Target, bacterial phosphoenolpyruvate--glycerone phosphotransferase: MTESHAEAAAQTLRTDLVGIVVVSHSRPLARAAVELASEMVQADSRPTIRIAAGLDEHTLGTDAAAVSSAVEELSGCPGILVLVDLGSSILSAEMAGEFLGPEVSAKMRISPAPLVEGLLVAAITASTGVDLEAVASEAARALEPKQKQIG

Starting antibody Fv, with heavy (HC) and light (LC) chains each numbered sequentially: VH: QVQLQQSGPRLVRPSQTLSLTCAISGDSGIGGVSIDSWIRQSPSRGLEWLGRTVSKSPSANKYAVSVESRITVNPDTSRNQFTLQLNSVTPEDTALYYCARLGKFPNGMLVLDYWGQGTLVTVSS VL: QSALTQPASVSGSPGQSITISCTGTSSDIGRYDSVHWYQQHPDKAPKVLLYENSYRASGVSSRFSGSKSGNTASLTISGLQAEDQADYHCQSSAGVLVYVFGGGTKLTVL

Here is the predicted structure of the unmutated complex.
């Protein structure tokens, strides 16, 4: 196992911060969104972000079992915000809640926020150590600054 | 290859409990989770989804509103089975009963892909 | 939790096209945008025909197509053949891993 495996092994879960799961039909899109959001937060305060996107690197789709696994990895966090892109990614995230049972699913919240804007706001907000309700509330308002700029 | 085999009585008296068993062979887990349903079919109502169980979350069972006060679906993962219990049956519960398991289709969608052959249950005095 | 509405029967001649409608509500078809169609021959269990409104299950002929608009889904069979004579059922999500079926449509090929 080379550079990729070593980076994964070195990454520490931030169980003191709200965790974030990105659900998308497109793995490249999700990866790019996470890269952007991660650059907006200092490494020492960055929340843990997991991706459940695409069926593989080149195949669009969502997978409720993959979402469930991503959320379960963050079950030690005080809360888990789930961001989604389109129709069936929403249903996949909801189904994942059923796979997890009531204890873990009670810690997760599916956000209506737009994926990119919501992720940026969620990552910044989570980095301050606030609870899930606060992270979810700020993410849901992610579109407001953009709307005001357009008019 | 997933196969569902049903067993249980074909005649049940009014006010009694209808009990059916569905035995499953083959691997159909979705990330180690199976979602198993009972569906019934009658000429007057067509196919009617009754309820389901999720193998790792037995407290998360969901049932159709029409039967929710009388139905229990129980997983038995040690025997690779799940059961239907429908209490206080009436002749209106006469139907062809199916068990079914969700399978994963392309683009990740879960669909009722695996069906048992059906058990015709008559509720009559 | 009302059943989805399908016509009780539809008929057509070999070679014709027919369409079967499936109407639900804003709390099932309209909300989840996820309709599946099943074909059922006599004395057989239902078999997945279409999933997610318009995708064909493996081995299903391109003569079968599906669409959805608002709270109504449609199954179209073109080039009707004798073996298409069967019952057709639509199914929608009505909750998370909670489902509702239509009443079924008997297709007769004359």

All structures and outcomes described here were computed predictions, and real binding may differ.

## LC Y32F and LC E52P

Pairing LC Y32F in CDR-L1 with LC E52P in CDR-L2 greatly reduced predicted binding relative to the start. LC Y32 had rested against target L91, and LC E52 had grazed target S88. The variant could not be placed reliably on the target. The lost hydroxyl, the lost charge or proline's backbone constraint could each have been responsible.

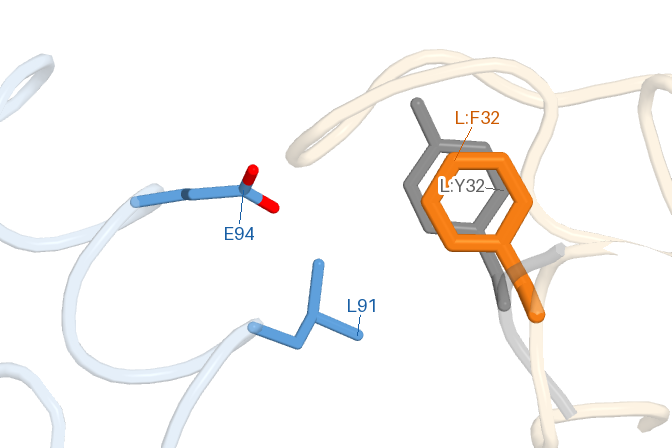
LC Y32F overlaid on the earlier pose, with the old side chain gray, the new one orange and target L91 and E94 blue. In every panel, a dashed line is a polar contact in that particular model; some don't hold up in repeat predictions, and the text doesn't count them.

## HC N107Y

HC N107Y, in CDR-H3, was predicted to be highly damaging. The asparagine had only brushed target L55, L60, G61 and T62, and tyrosine left the binding mode uncertain. Although the original contact was light, there may have been no room for an aromatic ring.

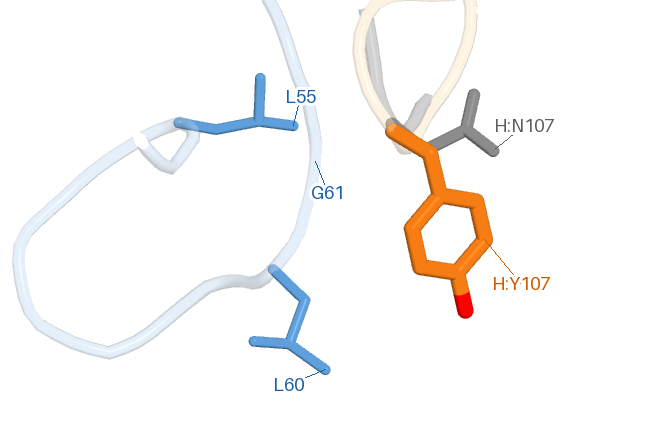
HC N107Y with target L55, L60 and G61.

## LC V96L

The CDR-L3 edit LC V96L was predicted to weaken binding sharply. Valine had nestled against E94, M95 and E98 on a target helix, whereas leucine yielded no dependable complex. Both are hydrophobic, so the result suggested a need for valine's shorter, beta-branched shape.

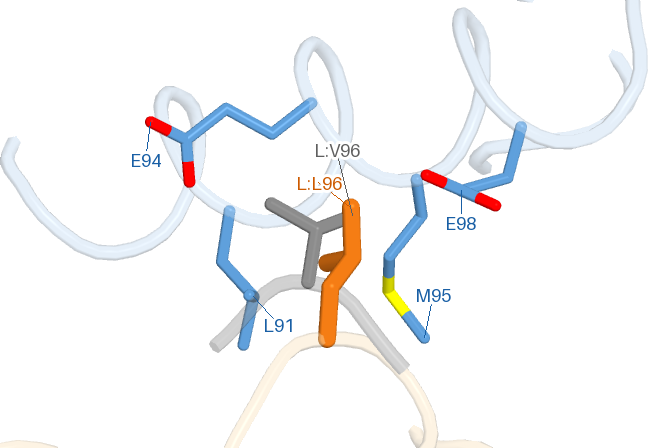
LC V96L with target L91, E94, M95 and E98.

## HC S57Y

HC S57Y, in CDR-H2, was predicted to be roughly neutral and was not kept. Serine's hydrogen bonds to the backbone of target E98 and G101 gave way to tyrosine packing against target L100, G101 and P102. HC I30 also gained contact with target F99, and HC M109 with target M95. The extra packing may simply have offset the lost bonds.

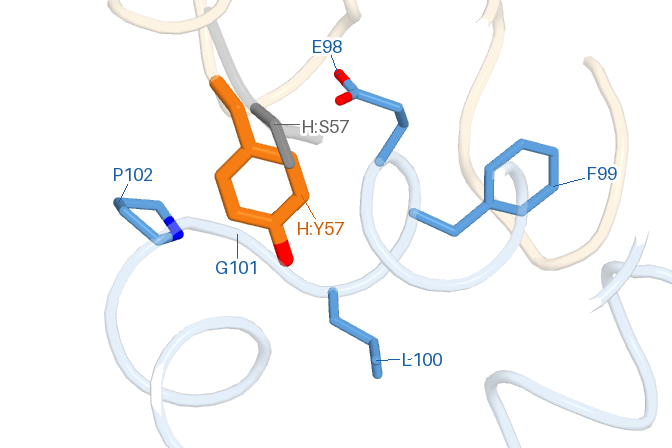
HC S57Y with target residues E98 through P102.

## HC A60N

Predicted binding improved with HC A60N in CDR-H2, and this variant became the running best. Alanine had lightly touched target E98, and asparagine skimmed both E98 and L100. Nearby, HC V54 gained packing against target F99, while HC S57 exchanged a hydrogen bond to the backbone of target G101 for one to L100. The benefit may therefore have come from the loop settling differently.

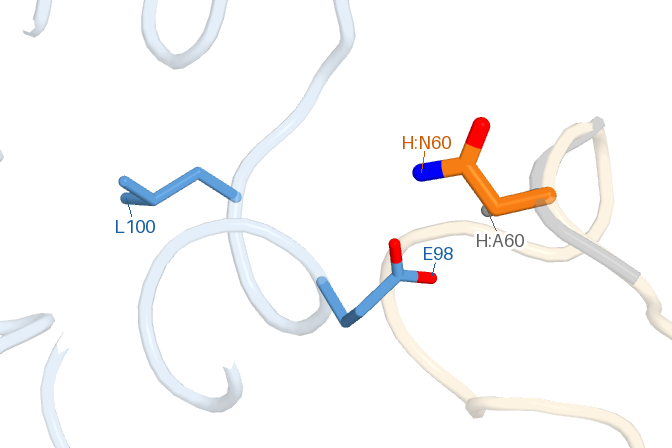
HC A60N with target E98 and L100.

## HC R52Y

The variant carrying HC R52Y in CDR-H2 was predicted to bind far more weakly than the running best. Arginine had formed a salt bridge with target E98, which neutral tyrosine could not reproduce. No clear bound arrangement emerged, but losing that charge pair was a plausible cause.

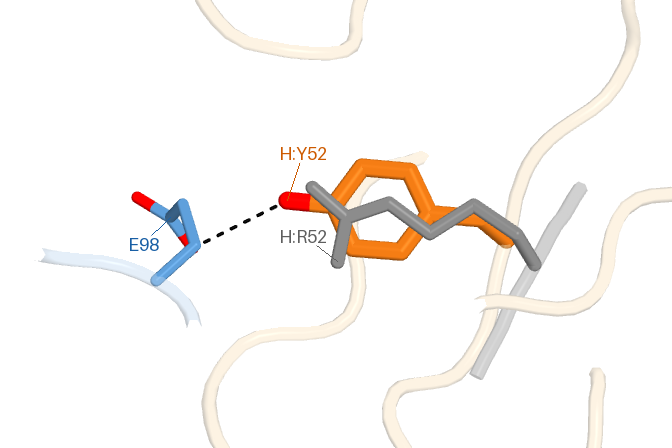
HC R52Y with target E98.

## HC K104H

In CDR-H3, HC K104H was predicted to be strongly deleterious. Lysine had made a salt bridge with D63 in a target loop, and the histidine variant had no trustworthy placement. Being shorter and mostly uncharged at neutral pH, histidine probably could not sustain the pairing.

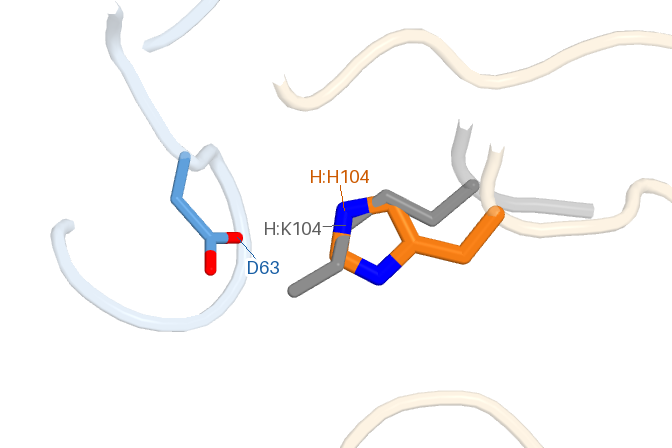
HC K104H with target D63.

## HC N107D

HC N107D left predicted binding essentially unchanged, so the running best retained asparagine. Aspartate kept the same glancing contacts with target L55, L60, G61 and T62. Set beside the tyrosine result, this suggested that size mattered more than charge at this CDR-H3 position.

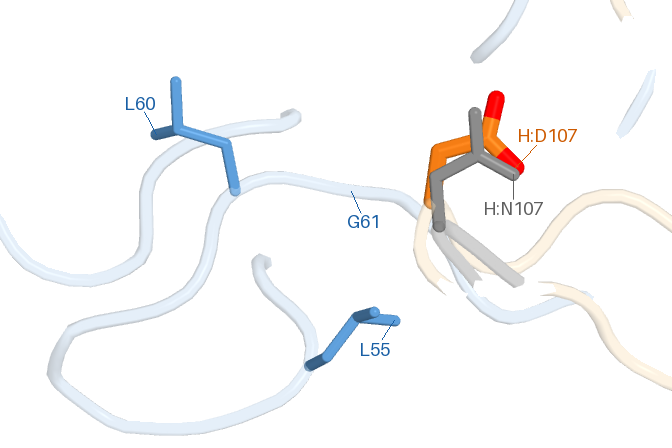
HC N107D with target L55, L60 and G61.

## HC R52K and HC N107P

Together, HC R52K and HC N107P were predicted to weaken binding severely. The arginine had paired with target E98, and the asparagine had skirted target L55 and L60 through T62. The new contacts could not be established. Lysine preserved the charge but perhaps lacked arginine's reach and hydrogen-bonding geometry, while proline may have distorted CDR-H3. Neither edit was tested alone.

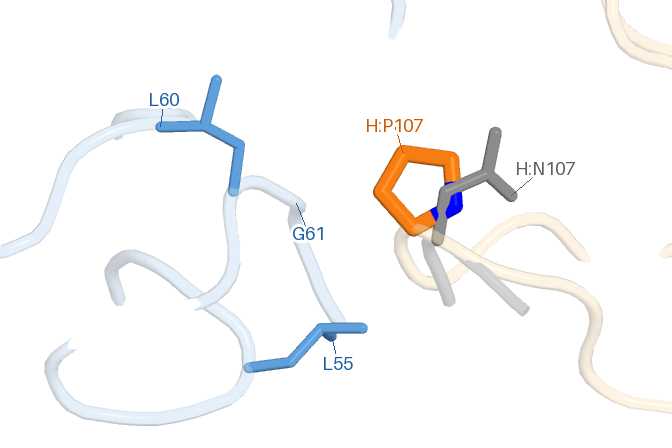
HC N107P with target L55, L60 and G61.

## HC S57P

HC S57P was predicted to strengthen binding and joined HC A60N in the running best. Serine's hydrogen bonds, at this stage to the backbone of target F99 and L100, were replaced by proline packing against target F99, L100 and G101. HC N60 also gained a hydrogen bond to target E98. Since tyrosine had added packing without benefit, albeit before HC A60N, proline may have helped by also holding CDR-H2 in a suitable shape.

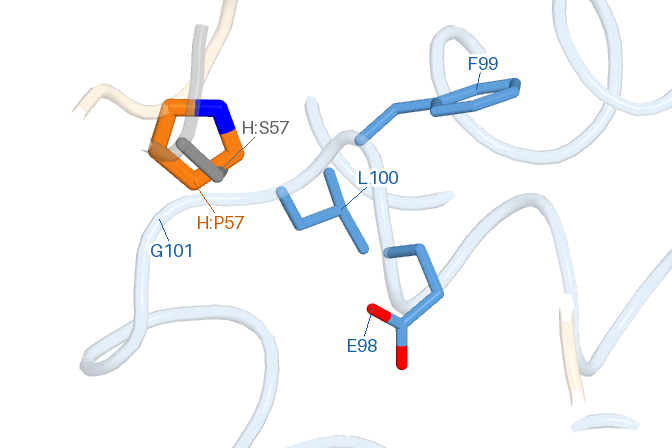
HC S57P with target E98, F99, L100 and G101.

## HC P57N

HC P57N reduced predicted binding, and proline stayed. Asparagine formed a hydrogen bond to the backbone of target E98 but gave up the packing against target F99, L100 and G101. HC N60 meanwhile lost its own bond to that E98 backbone. As with serine, a polar contact appeared to be worth less here than proline's compact, rigid ring.

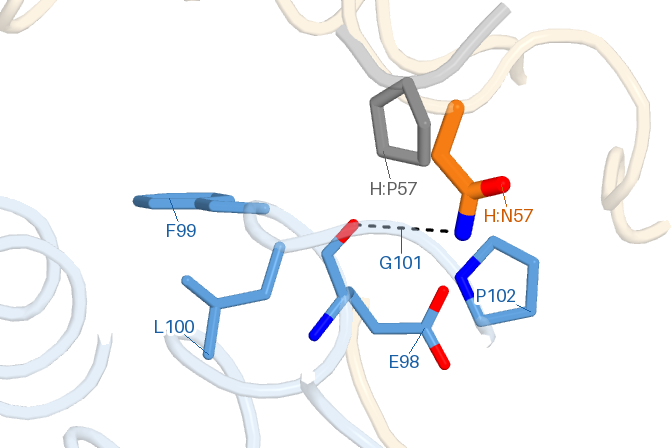
HC P57N with target residues E98 through P102.

## HC V54Q and HC G108W

Combining HC V54Q in CDR-H2 with HC G108W in CDR-H3 was predicted to be very damaging. Valine had lain against target F99, and glycine had made faint contact with target L55 and T62. With no credible complex for the variant, the cause remained open. Polar glutamine may have suited the aromatic ring poorly, or tryptophan may have crowded a tight space.

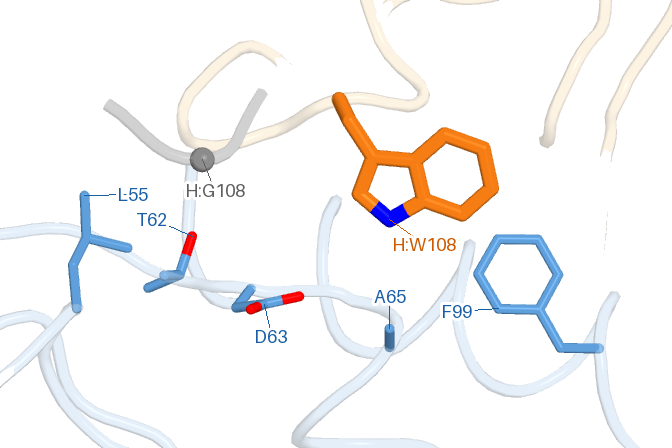
HC G108W overlaid on the earlier pose, with target L55, T62, D63, A65 and F99.

## LC S34L and LC V96K

With LC S34L in CDR-L1 and LC V96K in CDR-L3, the Fv was predicted to bind much more weakly. Serine had just reached target L91, while valine had fitted against target E94, M95 and E98. Lysine might seem a match for those glutamates, yet no reliable binding mode appeared. This agreed with a preference for a short side chain at LC 96, although LC S34L could also have been responsible.

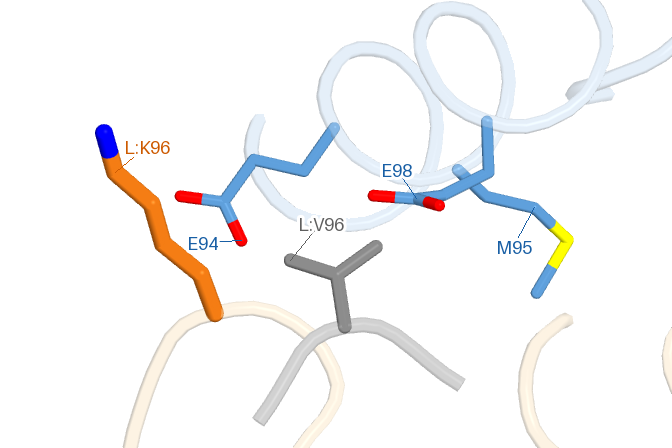
LC V96K with target E94, M95 and E98.

## HC G108L and LC E52K

Predicted binding was greatly reduced by HC G108L in CDR-H3 together with LC E52K in CDR-L2. The original contacts had been marginal, glycine's with target L55 and T62 and glutamate's with target S88. They did not explain the loss, and the variant's placement was uncertain. Both variants that enlarged HC G108 fared badly, as did both that altered LC E52, but neither position was changed in isolation.

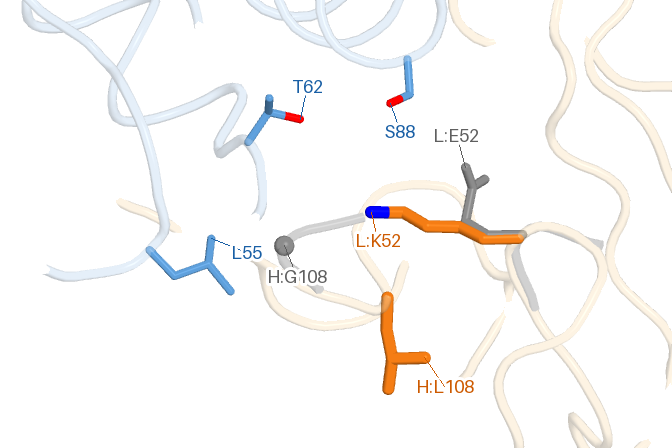
HC G108L and LC E52K overlaid on the earlier pose, with target L55, T62 and S88.

## HC I35V and LC S93L

HC I35V in CDR-H1 and LC S93L in CDR-L3 were jointly predicted to be beneficial, and both entered the running best. Valine preserved isoleucine's packing against target F99. Where LC S93 had scarcely met target L91, leucine pressed against both L91 and M95, and HC M109 also gained packing against target L91. Fuller coverage of this hydrophobic helix face was a plausible explanation, though the two edits' contributions could not be separated.

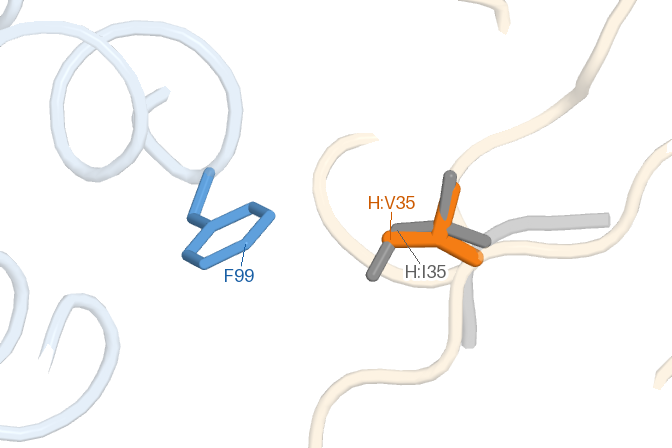
HC I35V with target F99.

## The best design and what the predictions favored

The best design overall carried HC I35V, HC S57P, HC A60N and LC S93L. It had a confidently modelled interface and was predicted to bind far more tightly than the start.

Its sequence: VH: QVQLQQSGPRLVRPSQTLSLTCAISGDSGIGGVSVDSWIRQSPSRGLEWLGRTVSKPPSNNKYAVSVESRITVNPDTSRNQFTLQLNSVTPEDTALYYCARLGKFPNGMLVLDYWGQGTLVTVSS VL: QSALTQPASVSGSPGQSITISCTGTSSDIGRYDSVHWYQQHPDKAPKVLLYENSYRASGVSSRFSGSKSGNTASLTISGLQAEDQADYHCQSLAGVLVYVFGGGTKLTVL

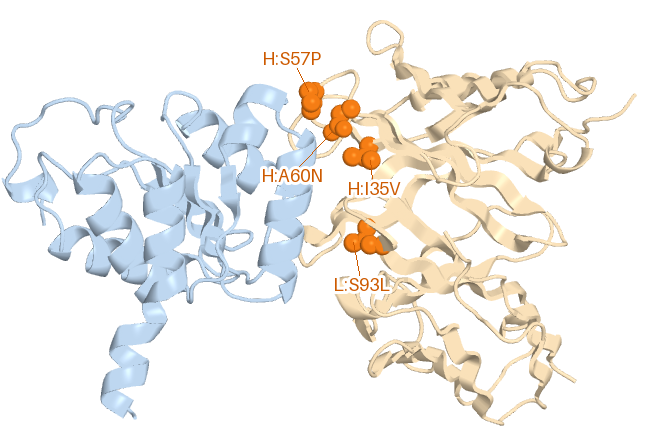
The whole final complex, with the target pale blue, the binder pale orange and side chains that differ from the start as orange spheres.

The predictions favored hydrophobic coverage of the target helix bearing L91, M95 and F99. HC V33, V35, V54 and L110 gathered around target F99, while HC M109 and LC L93, V96 and L97 between them covered target L91 and M95. Where the helix gave way to a loop, proline was preferred at HC 57, with asparagine at HC 60 hydrogen-bonding to target E98.

Around that patch, the modelled interface matched acidic residues with long, positively charged side chains. HC R52 and framework HC K62 paired with target E98, HC K104 with target D63, and LC R31 with target E94.

The predictions disfavored removing the charge at HC 52 or HC 104, lengthening LC V96, and placing a bulky ring at HC 107, where asparagine and aspartate served about equally. On the less certain evidence of paired edits, they also favored leaving HC V54 and G108 and LC Y32, S34 and E52 unchanged.